The target was an FeS cluster biogenesis domain-containing protein from Paenibacillus.

Target sequence: MRIEVRDAAERAIINRLGGSGFTLKLVYDSEGCGCAVSGVPQIWVIDPIEPSADNPAAALSPVLILYEKRQEVFFEEQMRLDYDTEKKAFQLKSDQQIYNAGITLLDKRSAAGERR

Starting minibinder sequence: MKAKKKALLDEGEFKKKLKKEYFTVIMQRLRGILLPYIQNGNADLPKAKKLFKKIRKKLAKELSKKTFKNSEEVEKFREEIAKEFEKELEEALQ

Structure prediction before any mutation:
Amino acid sequence: MRIEVRDAAERAIINRLGGSGFTLKLVYDSEGCGCAVSGVPQIWVIDPIEPSADNPAAALSPVLILYEKRQEVFFEEQMRLDYDTEKKAFQLKSDQQIYNAGITLLDKRSAAGERR
Amino acid sequence: MKAKKKALLDEGEFKKKLKKEYFTVIMQRLRGILLPYIQNGNADLPKAKKLFKKIRKKLAKELSKKTFKNSEEVEKFREEIAKEFEKELEEALQ
């Protein structure tokens, strides 16, 4: 499973987070259970970690994007991460579908209990 | 002849866009159904992946054939597909 990070998305990530100090993770979260958006992935910003068998990489460059191996079933083999400058939101899509067109990066990084 | 060709291509592009939109909203529904099974540690992940891949291919084929009059028809179709998928999941993963 691979995600192509388009130039606009790369620039938006760097503008928000800088060039280092984070890992991105593609996640299906069940918190929207019972709502129409519960089949929609999000992107978390987490503390830097390396890829592993349980959290393999969907992208290694220009930024590291991990996913949970257990959630691989939800995704197609080829996807693209883009950025809509008018809506100020990321878009994850393939040739067949739009997984989420309103992705905002959710910062889950930990620093003495504060978020950054 | 040229004008007719151009008009057919424009309509074909519009139908492709609608099919992508229908595929998107239906797949979102199916992923919502699948998510609790994947979050359950007892799920047979290879089997779930195979079933989801099968339904994705079936949906693409059916949408290439279908024309919907309104959003109510799309919603009815979405719920029919969702019911079928839930039944297959319960049989395969229990």

All structures and binding changes reported here were predicted by computation, and none was measured in the laboratory.

The first design carried Ile38Leu, and its predicted consequence for complex formation was negligible. In the binder's first helix, Ile38 lay against target Arg70, Val73 and Phe74. Leucine kept the backbone hydrogen bond to Arg70 and the contact with Phe74, which apparently sufficed. The parent sequence was retained.

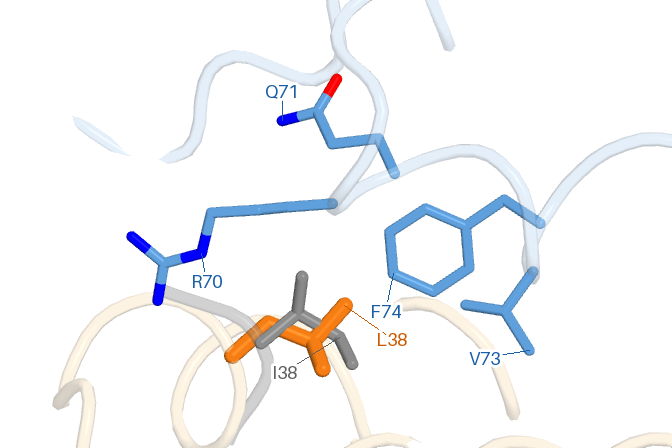
Ile38Leu near target Arg70, Val73 and Phe74, with the old side chain gray, the new one orange and target residues blue. The close-ups each come from a single predicted structure, whose polar contacts are dashed; some don't hold up in repeat predictions, and the text doesn't count them.

All told, the Arg31Lys/Gly32Phe/Leu35Gln/Lys49Ser variant was predicted to bind far more weakly. Binder Arg31 had reached target Tyr28, Gly39, Phe74, Gln97 and Tyr99; lysine lost Gly39, Tyr99 and the hydrogen bond to Tyr28. Ser49 gave up the salt bridge to target Glu72, Phe32 only grazed the target, and Gln35 added a hydrogen bond to target Ser30. Losing arginine's branched network was a plausible cause, but no substitution was isolated.

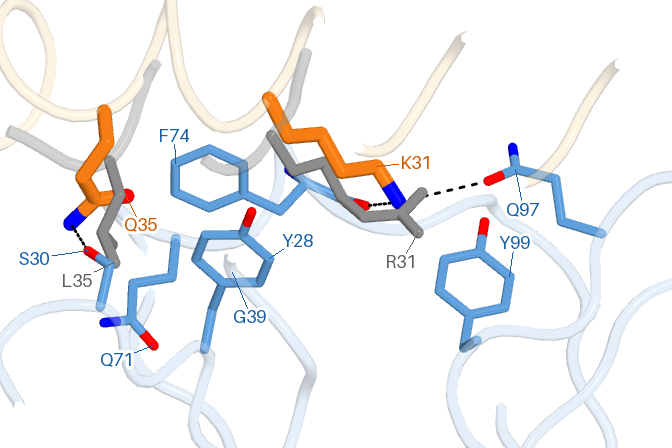
Arg31Lys and Leu35Gln near target Tyr28, Ser30, Gly39, Phe74, Gln97 and Tyr99.

Once Lys49Leu was in the sequence, predicted affinity was lower. Leucine, in the binder's second helix, still touched target Val73 but could not form the salt bridge to Glu72, and neighboring contacts shifted. This suggested that the acidic site favored a positive charge.

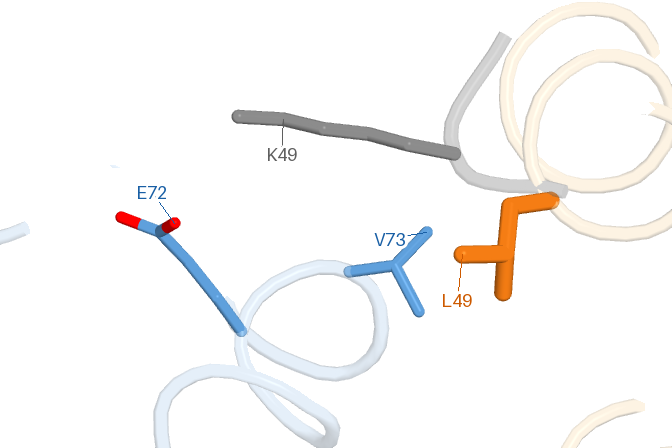
Lys49Leu near target Glu72 and Val73.

Introduced into the parent sequence, Phe23Asn/Met27Leu/Ala48Lys/Ala60Ser produced a large loss in predicted binding. Binder Phe23 had rested on target Gln96 and Gln97, and Met27 on Gln97, while the alanines lay at the margin near Val73 and Gln96. The variant could not be placed reliably on the target, leaving no new contacts to interpret.

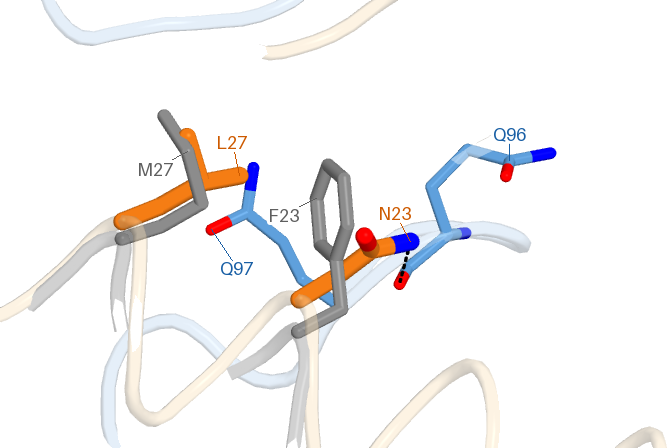
Phe23Asn and Met27Leu near target Gln96 and Gln97.

Per the model, Phe23Asn alone probably left recognition of the target intact. Asparagine exchanged the ring's packing for a hydrogen bond to the backbone of target Gln96, a reasonable trade on a polar surface. This substitution by itself therefore did not explain the preceding loss. The parent sequence kept Phe23.

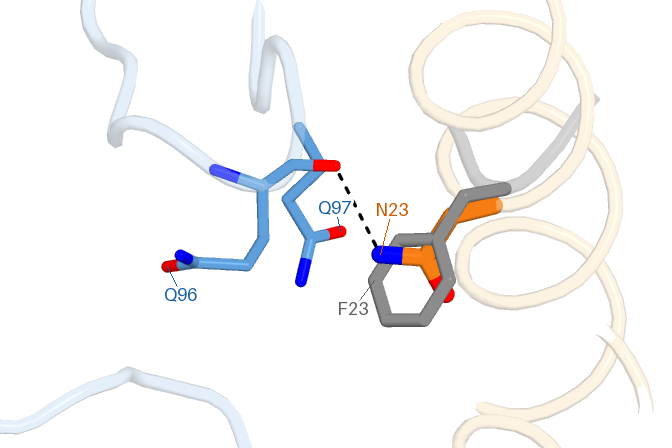
Phe23Asn near target Gln96 and Gln97.

For Phe23Leu/Leu34Lys/Gln39Met/Phe52Met, the computed consequence was a large loss, with no dependable binding arrangement. In the parent sequence, Leu34 had covered target Val73 and Phe74, Phe52 had touched Val73, and Gln39 had hydrogen-bonded to target Ser30. A lysine on that hydrophobic patch may have been costly, although the other substitutions could have contributed.

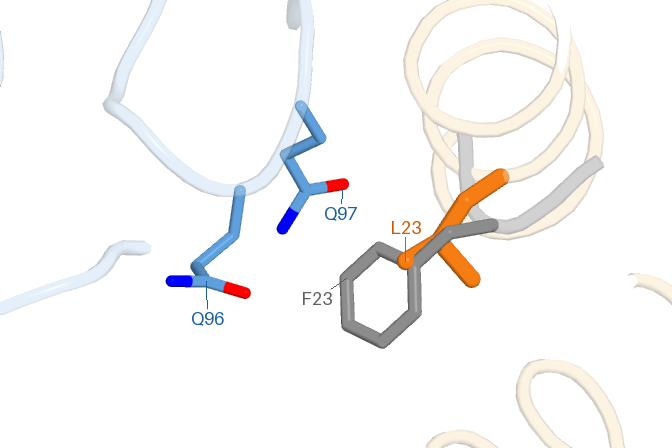
Phe23Leu near target Gln96 and Gln97.

Overall, the Gln39Lys variant was predicted to bind much as the parent sequence did, and it was not adopted. Lysine preserved the hydrogen bond to target Ser30 and also leaned against it, so either long polar side chain seemed adequate.

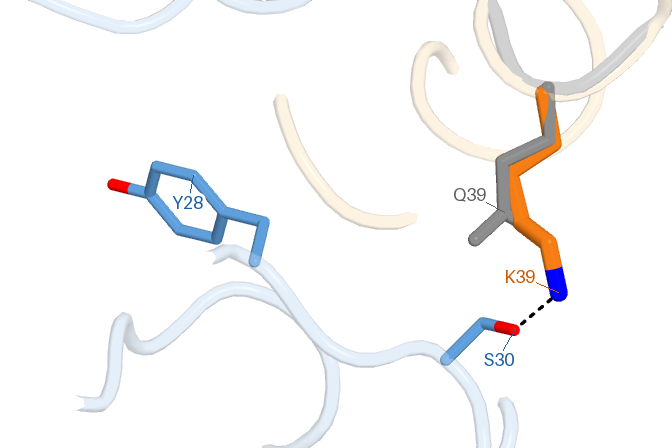
Gln39Lys near target Tyr28 and Ser30.

With Arg56Lys in place, expected affinity was essentially unchanged. Arg56, in the binder's second helix, had lain against target Glu76, which lysine scarcely reached. The salt bridge from binder Lys49 to target Glu72 also disappeared, suggesting that neither contact was indispensable while the positive charges remained. Arg56 was kept.

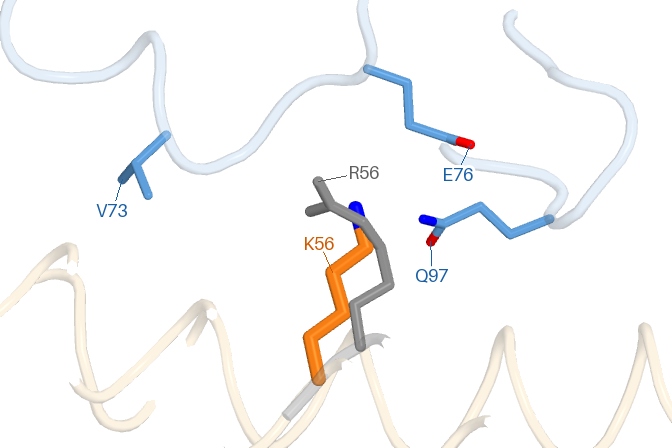
Arg56Lys near target Val73, Glu76 and Gln97.

Introduced alone, Phe23Leu reduced predicted binding. Leucine retained target Gln97 but lost Gln96. Phenylalanine and asparagine had both engaged Gln96, which may explain why the seemingly conservative substitution fared worse than the polar one.

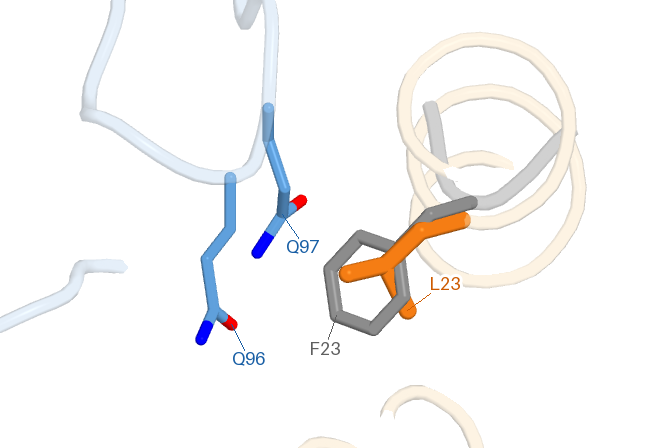
Phe23Leu near target Gln96 and Gln97.

According to the model, Leu35Ala probably enhanced recognition of the target. Leucine, in the first helix, had contacted target Phe74, whereas alanine met both Phe74 and Tyr28, although binder Arg31 lost a hydrogen bond to Tyr28. The small methyl group may have let the helix settle more comfortably against these rings. This design became the parent sequence.

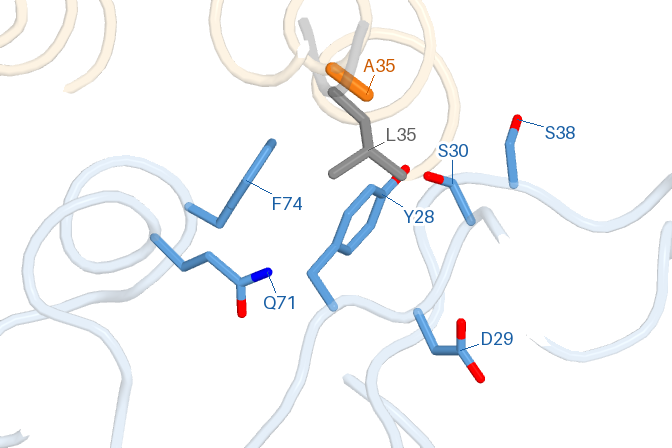
Leu35Ala near target Tyr28, Ser30 and Phe74.

The predicted consequence of Lys20Met/Gly32Glu/Pro46Glu/Lys69Arg was a loss of binding. Met20 removed a like-charge pairing with target Arg80 and added contact with Ile98 to those with Gln96 and Gln97, but forfeited the hydrogen bond to the Ser94 backbone. Binder Ile38 also lost its backbone hydrogen bond to target Arg70. Glu32 remained marginal, and binder positions 46 and 69 made no lasting contact. The lost hydrogen bonds may have outweighed the relief of repulsion, but individual effects were unresolved.

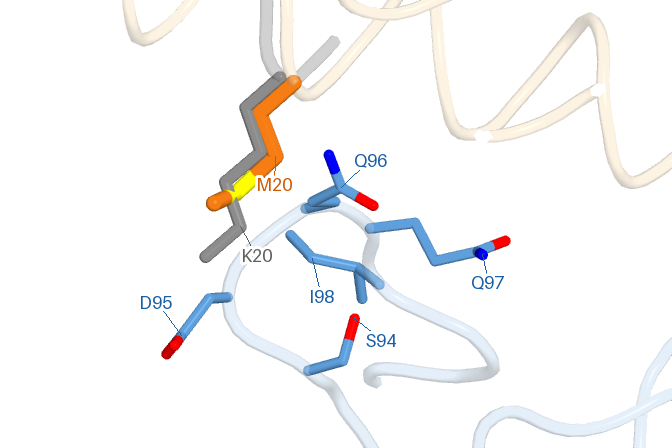
Lys20Met near target Ser94, Gln96, Gln97 and Ile98.

On balance, the Phe23Arg variant was expected to bind more weakly. Arginine hydrogen-bonded to target Gln96 but left Gln97, and binder Arg56 lost contact with target Glu76. Engaging Gln96 thus seemed insufficient, perhaps because a long, charged side chain fitted poorly there.

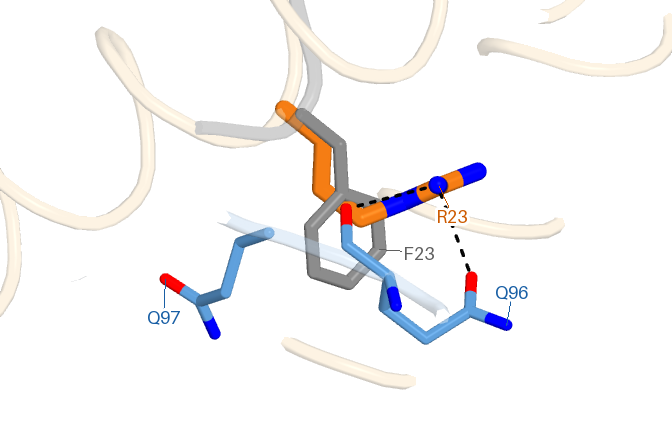
Phe23Arg near target Gln96 and Gln97.

Once Arg56Asp was present, predicted affinity was far lower, and no reliable complex emerged. The substitution reversed the charge at a position that had faced target Glu76. Since lysine had been tolerated, repulsion between the acidic side chains was a likely explanation.

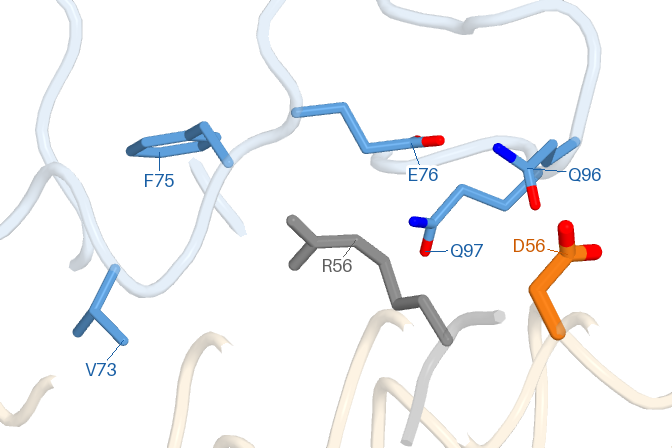
Arg56Asp near target Val73, Glu76 and Gln97.

Added to the parent sequence, Gln28Arg/Leu30Ile/Gly32Gln/Phe52Met produced a gain in predicted binding. Binder Gly32 had only skimmed the target, whereas Gln32 lay against target Ser38 and hydrogen-bonded to its backbone. Arg28 preserved contact with target Gly39 and Val40, Ile30 stayed off the interface, and Met52 largely withdrew from target Val73 and Phe74. The new grip on the Ser38 loop was a plausible source of the gain, though it was not isolated. All four substitutions were carried forward.

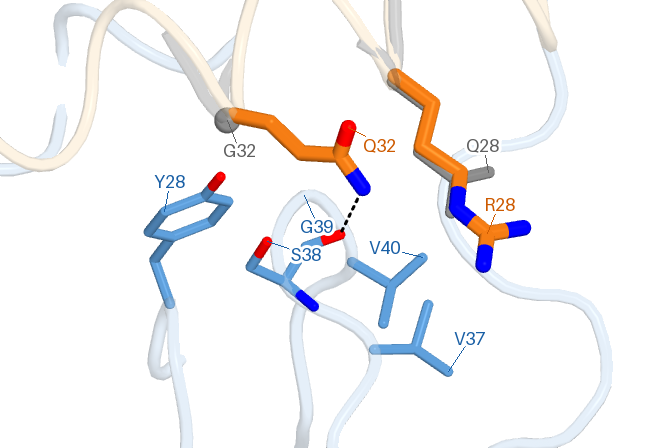
Gln28Arg and Gly32Gln near target Ser38, Gly39 and Val40.

In the model, Leu34Phe probably impaired recognition of the target. Leucine had spanned target Val73 and Phe74, but phenylalanine reached only Val73. Binder Met52 gained contact with Val73 without rescuing the design, suggesting that the rigid ring fitted this patch less well than leucine.

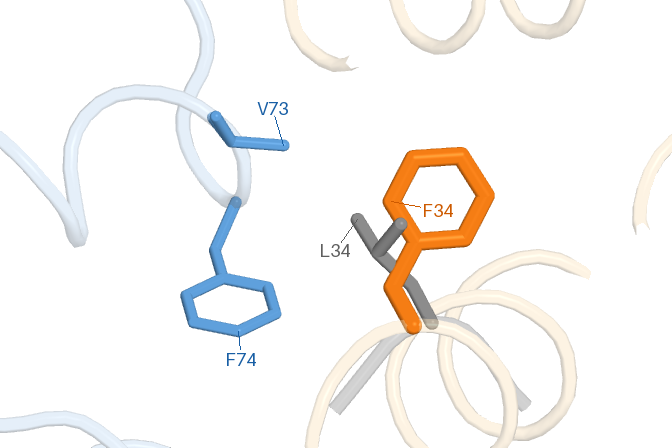
Leu34Phe near target Val73 and Phe74.

Lys49Arg had little computed consequence for complex formation. In the current parent sequence, Lys49 formed salt bridges with target Glu72 and Glu77. Arginine kept Glu72, lost Glu77 and approached the like-charged target Lys69. Positive charge again appeared to matter more than the exact pairing, and lysine was retained.

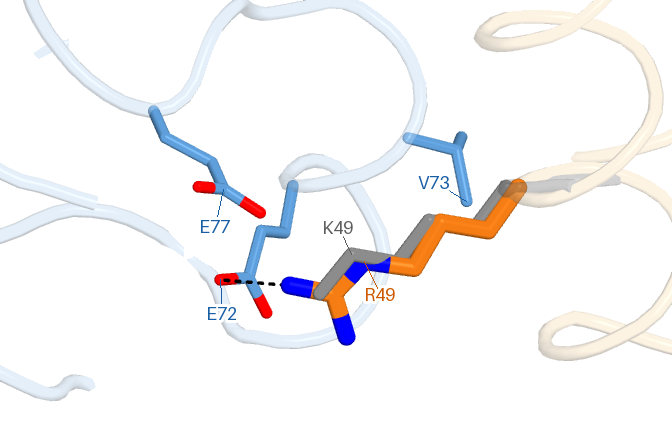
Lys49Arg near target Glu72, Val73 and Glu77.

All told, the Phe23Ser variant was predicted to bind about as well as the parent sequence, which was kept. Serine touched target Gln96 but not Gln97, while binder Arg56 gained a backbone hydrogen bond involving Gln96. As with asparagine, a small polar residue seemed able to replace the ring.

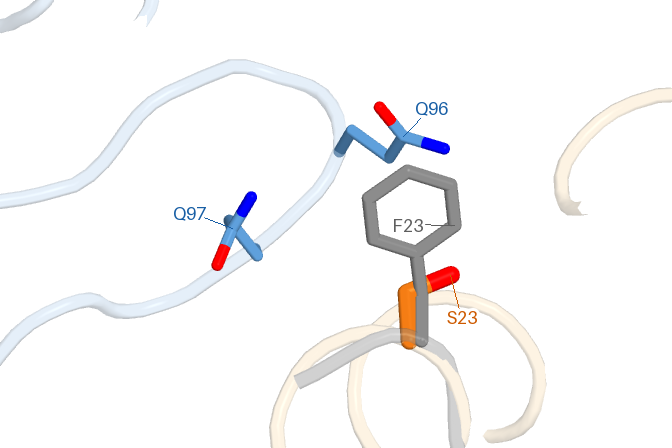
Phe23Ser near target Gln96 and Gln97.

With Arg28Lys/Gln32Tyr/Leu34Val/Met52Phe in the sequence, expected affinity was far lower, and the binder could not be positioned with confidence. The design replaced both binder residues facing the target loop from Ser38 to Val40 and shortened the side chain covering Val73 and Phe74. Either change could have mattered; Phe52 had been accommodated in earlier parent sequences.

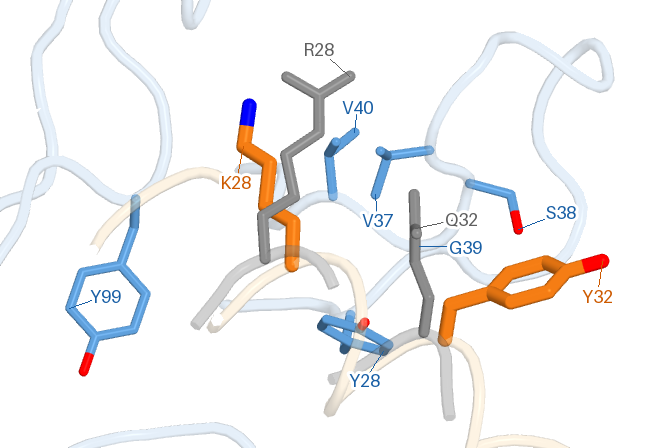
Gln32Tyr and Arg28Lys near target Ser38, Gly39 and Val40.

The best design overall was Gln28Arg/Leu30Ile/Gly32Gln/Leu35Ala/Phe52Met. It had a confidently modelled interface and was predicted to bind far better than the starting minibinder.

Final sequence: MKAKKKALLDEGEFKKKLKKEYFTVIMRRIRQILAPYIQNGNADLPKAKKLMKKIRKKLAKELSKKTFKNSEEVEKFREEIAKEFEKELEEALQ

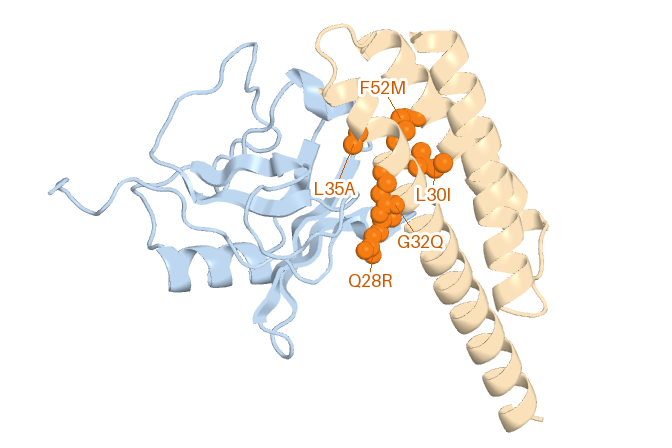
The final complex, with the target pale blue, the binder pale orange and side chains that differ from the start shown as orange spheres.

The predictions favored a binder whose first helix covered target Tyr28, Val73 and Phe74 with modestly sized aliphatic side chains: leucine at binder position 34, alanine at 35, and isoleucine or leucine at 38. Beside them, binder Arg31 linked target Tyr28, Gly39, Phe74, Gln97 and Tyr99, Arg28 and Gln32 held the Ser38 to Val40 loop, and Lys20 hydrogen-bonded to the Ser94 backbone, although these four positions were varied only in combinations. Binder position 23, facing target Gln96 and Gln97, accepted phenylalanine or a small polar residue. On the second helix, the predictions favored lysine or arginine at positions 49 and 56, opposite target Glu72, Glu76 and Glu77. They disfavored leucine or arginine at 23, phenylalanine at 34, leucine at 49 and, most strongly among single substitutions, aspartate at 56.